The target is catechol 2,3-dioxygenase from Actinomycetota.

Target sequence: MQFSKFATAILVEDVAATRDFLVEKLGFKVTVDLGWYVDFCHESAESFMFDIVQVDHPSTPEPYRGRPVAGTIFALVVEDAAAEEARLREAGAEIVKACTDEPWGQRHFYVAVPGGLLLELVQMIAPDPAWLAANGL

Starting minibinder sequence: GMPEIIEYLASYVEIDENDRPHYDPNFGKAVKAVLDFLIANAPSEEDRALYNSAPFTRSLIWEAADKARELARAARQ

All structures and binding effects described here are computed by a model rather than measured.

What happens when T57, in the binder's fourth helix, becomes phenylalanine? T57F is predicted to diminish binding. The threonine rests against target L34 and Y37, whereas the variant cannot be placed on the target with confidence. A plausible reading is that this spot has too little room for a ring. The starting design remains the template, the best design so far and the one on which the next substitution is made.

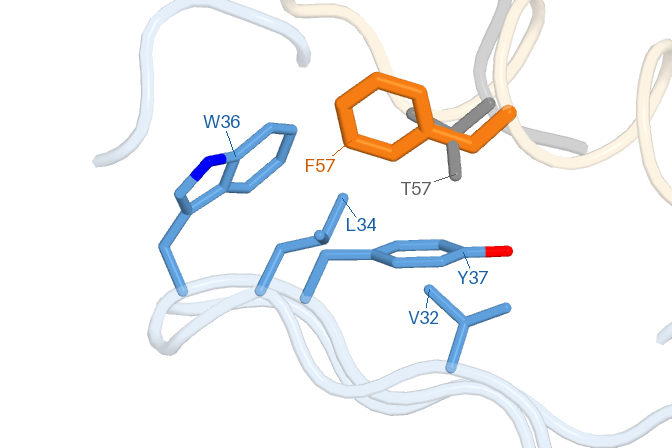
T57F beside target L34 and Y37, with the old side chain in gray, the new one in orange and target residues in blue. Only one of the repeated predictions is pictured each time, with dashes for its possible hydrogen bonds; some don't hold up in repeat predictions, and the text doesn't count them.

How does F27M, in the binder's second helix, fare? It is also predicted to diminish binding, so F27 stays. The phenylalanine lies against target T31 and V32, while methionine only grazes T31 and loses V32. A broad, rigid ring probably covers this stretch of target strand better than a thin, flexible chain.

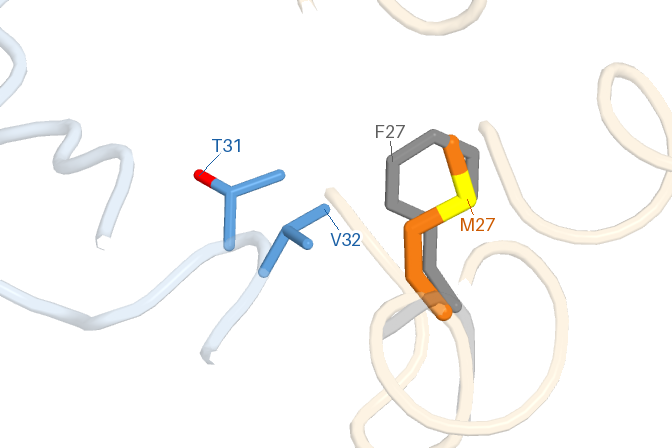
F27M with target T31 and V32.

What does R20M, in the binder's second strand, do? Predicted binding is essentially unchanged. The arginine hydrogen-bonds to the backbone of target H42 and E43 and leans on E43 and E46. Methionine gives up those bonds and settles against target E46 and S47. Either the new contacts compensate or the old ones are worth little. The template keeps R20.

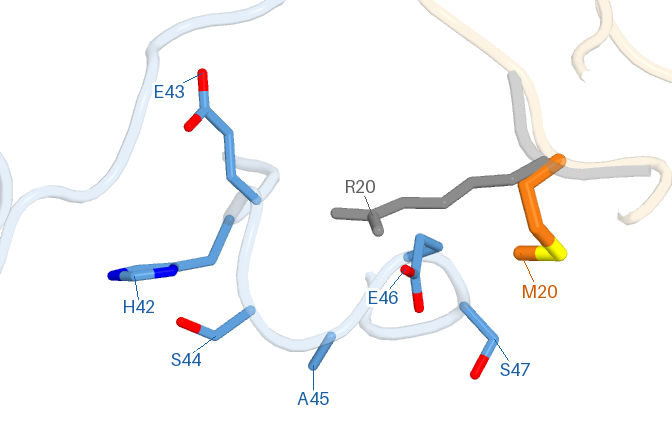
R20M near target H42, E43, E46 and S47.

Does it matter if Y23, in the same binder strand, loses its hydroxyl? Y23F is predicted to leave binding about where it was. Both rings sit against target T31, which suggests that the ring makes the contact and the hydroxyl adds little. The substitution is not carried forward.

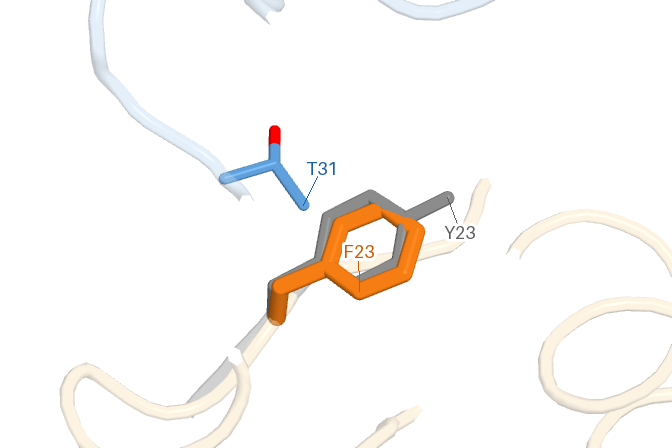
Y23F next to target T31.

What about A54V, in the binder's fourth helix? No appreciable change in binding is predicted, and A54 stays. Alanine touches target W36 and Y37, and its backbone hydrogen-bonds to target S59. Valine keeps all of this and reaches target V53, while binder R58 gains a contact with target A7 and a hydrogen bond to the backbone of target T8. Added contacts need not add up to a better design.

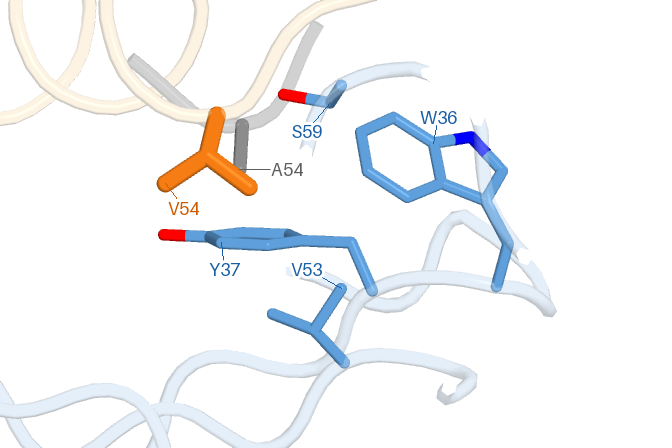
A54V among target W36, Y37, V53 and S59.

And if the same position takes a tyrosine? With A54Y, predicted binding again holds level, so the template is unchanged. The ring preserves alanine's contacts and extends to target A9, D51 and V53, but binder R58 loses its salt bridge to target D51. There seems to be room for a large residue here, with gains and losses perhaps cancelling.

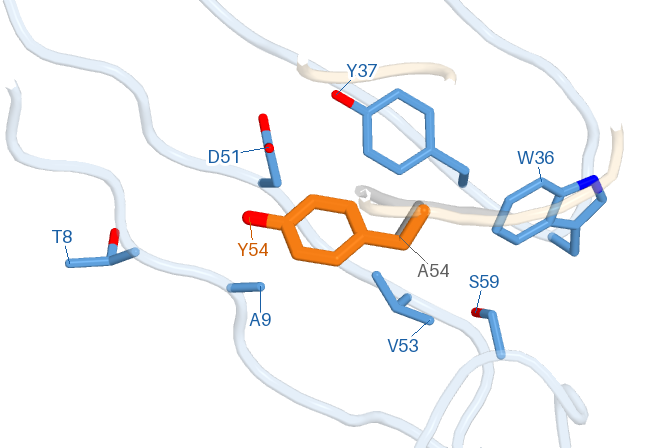
A54Y with target A9, W36, Y37, D51, V53 and S59.

What follows from reversing the charge at binder position 20? R20D makes no real difference to predicted binding and is set aside. Aspartate lacks arginine's hydrogen bonds to the target loop and touches only target E46. Since positive, neutral and negative side chains all fare alike beside this acidic loop, charge here appears to count for little in this template.

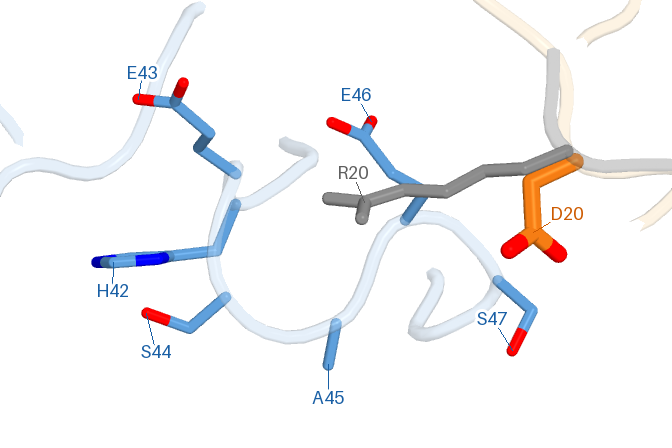
R20D alongside the target loop from H42 to S47.

What comes of R58N, in the binder's fourth helix? This substitution is predicted to boost binding, and the variant becomes the template. Arginine lies against target M49 and forms a salt bridge with target D51. Asparagine keeps the M49 contact and hydrogen-bonds to both D51 and target Y37, although binder T57 loses touch with target L34. A short amide can both donate and accept hydrogen bonds, and it may cost less to immobilize and shield from water than a long, charged chain.

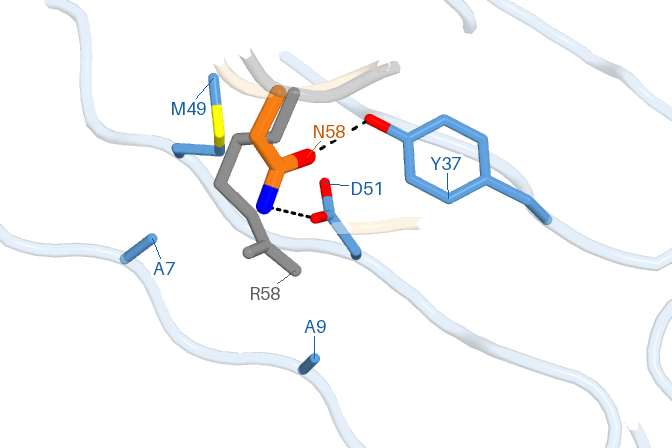
R58N with target Y37, M49 and D51.

How does the new template respond to G28W, in its second helix? The trial is predicted to diminish binding sharply, and G28 is retained. The glycine's backbone hydrogen-bonds directly to the backbone of target T31; with tryptophan, no reliable bound arrangement emerges. Such a bond brings the two main chains very close, which probably leaves no space for a bulky side chain.

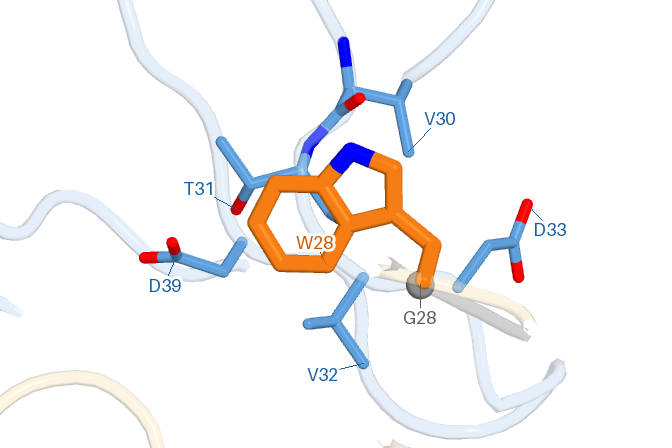
G28W laid onto the template's pose, near target V30, T31, V32, D33 and D39.

What is the effect of P21V, in the binder's second strand? Binding is predicted to stay much the same. Neither proline nor valine keeps up a consistent contact with the target, so the position seems to lie outside the working interface. The template keeps its proline.

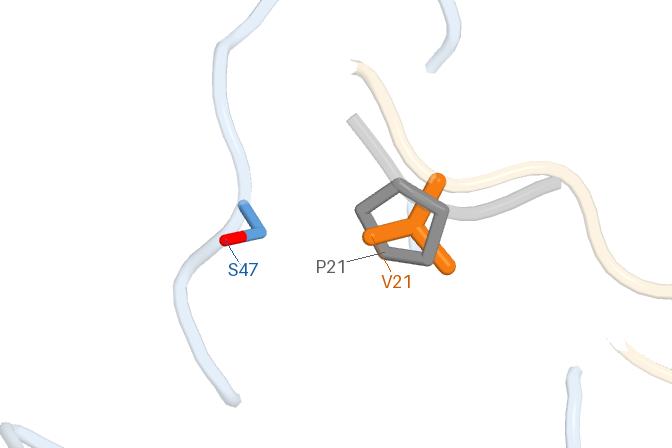
P21V with target S47.

What if L35, in the binder's second helix, becomes methionine? The prediction is that L35M diminishes binding, so it is dropped. Both side chains meet target L34, and the variant even adds contacts from binder T57 to target L34 and from binder I61 to target Y37. The contacts do not explain the loss, though leucine's compact, branched shape may simply fit better.

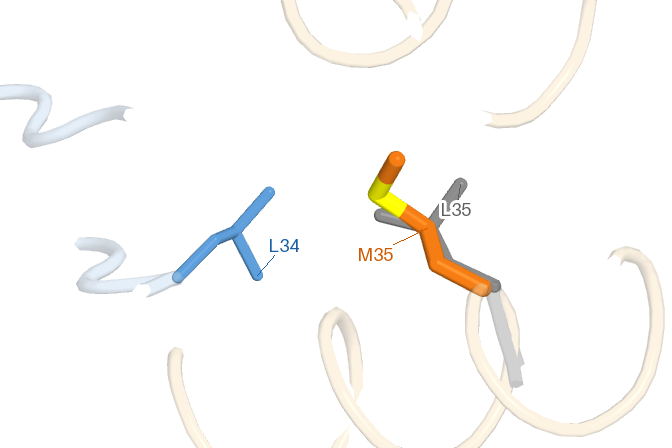
L35M beside target L34.

How does S53K, in the loop leading into the binder's fourth helix, turn out? It is predicted to diminish binding, and serine stays. The serine only brushes target W36 and S59, whereas lysine makes fuller contact with S59. Nothing in that change accounts for the result; a long, charged chain may be costly to hold at this spot.

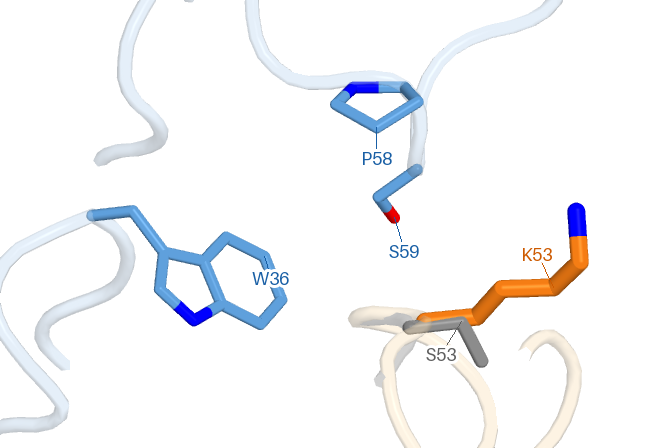
S53K near target W36, P58 and S59.

What does V31W do in the binder's second helix? It is predicted to diminish binding greatly and is discarded. The binder's valine nestles against target V32, a match of two small hydrophobic groups, while the tryptophan variant has no dependable placement on the target. The likely reason is that the helix lies too close to the target strand to admit an indole ring.

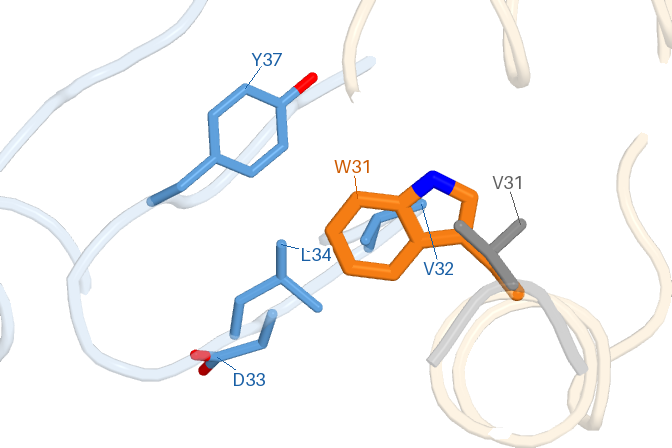
V31W overlaid on the template's pose, with target V32, D33, L34 and Y37.

With binder N58 now next door, what happens when position 57 takes a tryptophan? T57W is predicted to diminish binding severely, so T57 remains. In this template the threonine contacts target Y37, and once it is replaced the binding mode becomes uncertain. Both aromatic residues tried here fare poorly, consistent with a site that suits a small side chain.

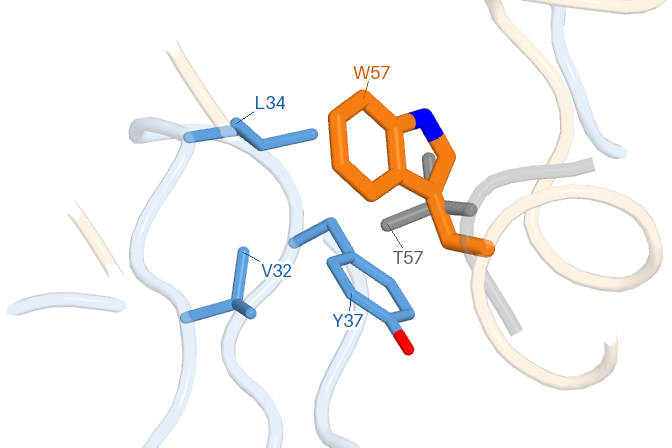
T57W with target V32, L34 and Y37.

What about N52D, in the loop before the binder's fourth helix? The substitution is predicted to boost binding, and it joins R58N in the template. N52 hydrogen-bonds to target H57 in the starting design, but by this stage it only skims target W36, H57 and S59, and aspartate does the same. The contacts therefore leave the gain unexplained. Aspartate often stabilizes the start of a helix and can interact favorably with a nearby histidine, but either explanation is conjecture.

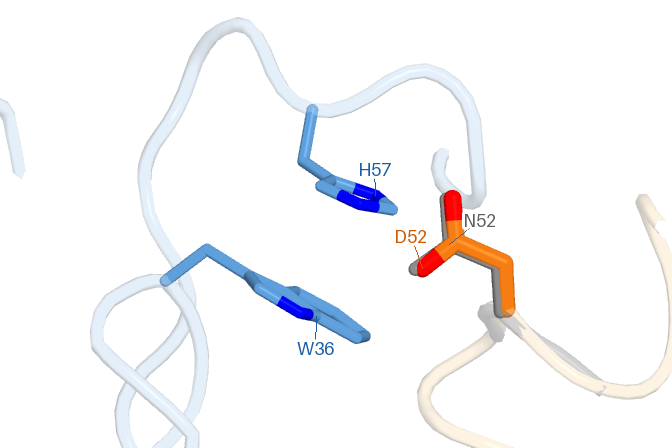
N52D near target W36 and H57.

How does R20K, in the binder's second strand, fare on this template? Lysine is predicted to diminish binding, and arginine is kept. Here R20 makes only glancing contact with target E43, S44 and E46, while lysine hydrogen-bonds to the backbone of target H42, E43 and A45. Those new bonds offer no reason for a loss. Across the substitutions tried at this position, bonding to the target loop is a poor guide to the outcome.

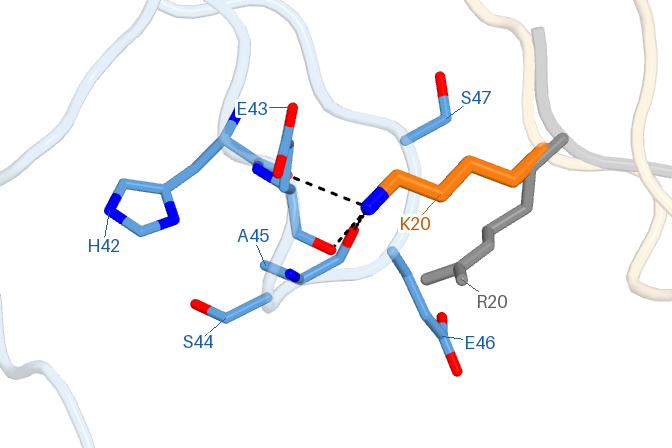
R20K with target H42, E43, S44, A45 and E46.

What if the amide at binder position 58 is lengthened by one carbon? N58Q is predicted to diminish binding by a wide margin, so N58 stays. Glutamine still touches target M49 and hydrogen-bonds to target D51, but it merely rests against target Y37, to which asparagine hydrogen-bonds. Arginine lacks that bond too, which suggests that asparagine has just the reach to engage Y37 and D51 together.

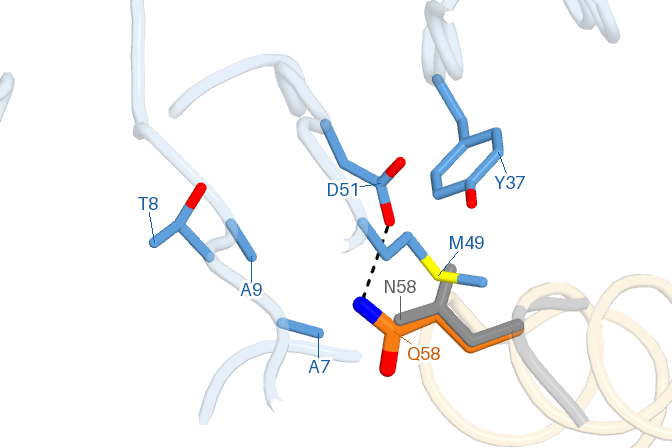
N58Q among target Y37, M49 and D51.

What comes of L35W, in the binder's second helix? It is predicted to diminish binding and is not adopted. Tryptophan keeps leucine's contact with target L34 and adds target W36, and binder D52 gains a hydrogen bond to target H57. Meanwhile binder A54 loses its contact with W36, so the ring may be disturbing an existing fit. With methionine also falling short, shape seems to matter here beyond hydrophobicity alone.

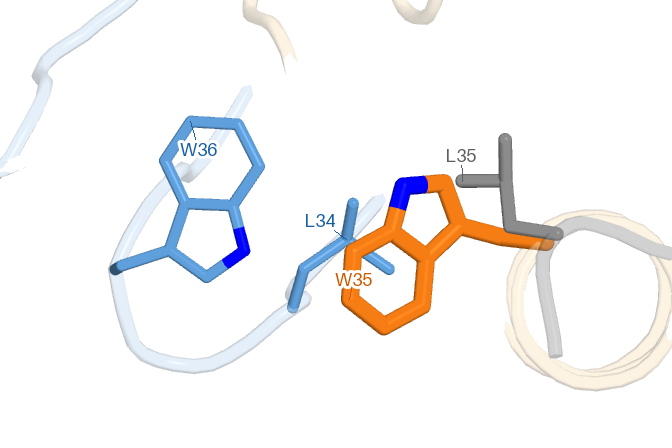
L35W beside target L34 and W36.

The best design overall carries R58N and N52D. It is predicted to bind far better than the starting design, and its interface is modelled with confidence.

Final sequence: GMPEIIEYLASYVEIDENDRPHYDPNFGKAVKAVLDFLIANAPSEEDRALYDSAPFTNSLIWEAADKARELARAARQ

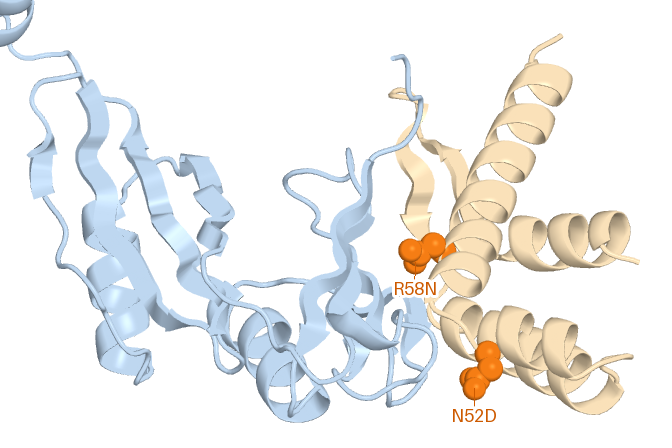
The whole final complex, with the target in pale blue, the binder in pale orange and the side chains changed by N52D and R58N as orange spheres.

So what does this target want from a binder? The predictions favor a close, largely hydrophobic fit along target T31, V32 and L34. Aromatic rings at binder positions 23 and 27 cover T31, with either tyrosine or phenylalanine serving at 23. Binder G28 supplies a backbone hydrogen bond to the same threonine, binder F27 and V31 meet target V32, and binder K32 and L35 lie against target L34, with leucine preferred at 35.

In and around the binder's fourth helix, the predictions favor a small residue such as threonine at 57, an asparagine at 58 that bonds to both target Y37 and D51, and an aspartate at 52, although the reason for that last preference is unclear. Binder position 54 touches target W36 and Y37 and tolerates a range of sizes. Binder I61 contacts target V32, Y37, D39 and M49, and binder W62 covers target K5, A7 and M49. Binder D66 forms a salt bridge with K5, which also has the like charge of binder R69 nearby. These last four binder positions are untested, so their preferences remain open.

Above all, the predictions argue against tryptophan at binder positions 28, 31 and 57 and glutamine at 58. They also disfavor phenylalanine at 57, methionine at 27 or 35, tryptophan at 35, and lysine at 20 or 53. On this surface they favor side chains whose size and reach match the site, and extra contacts alone are no assurance of a gain.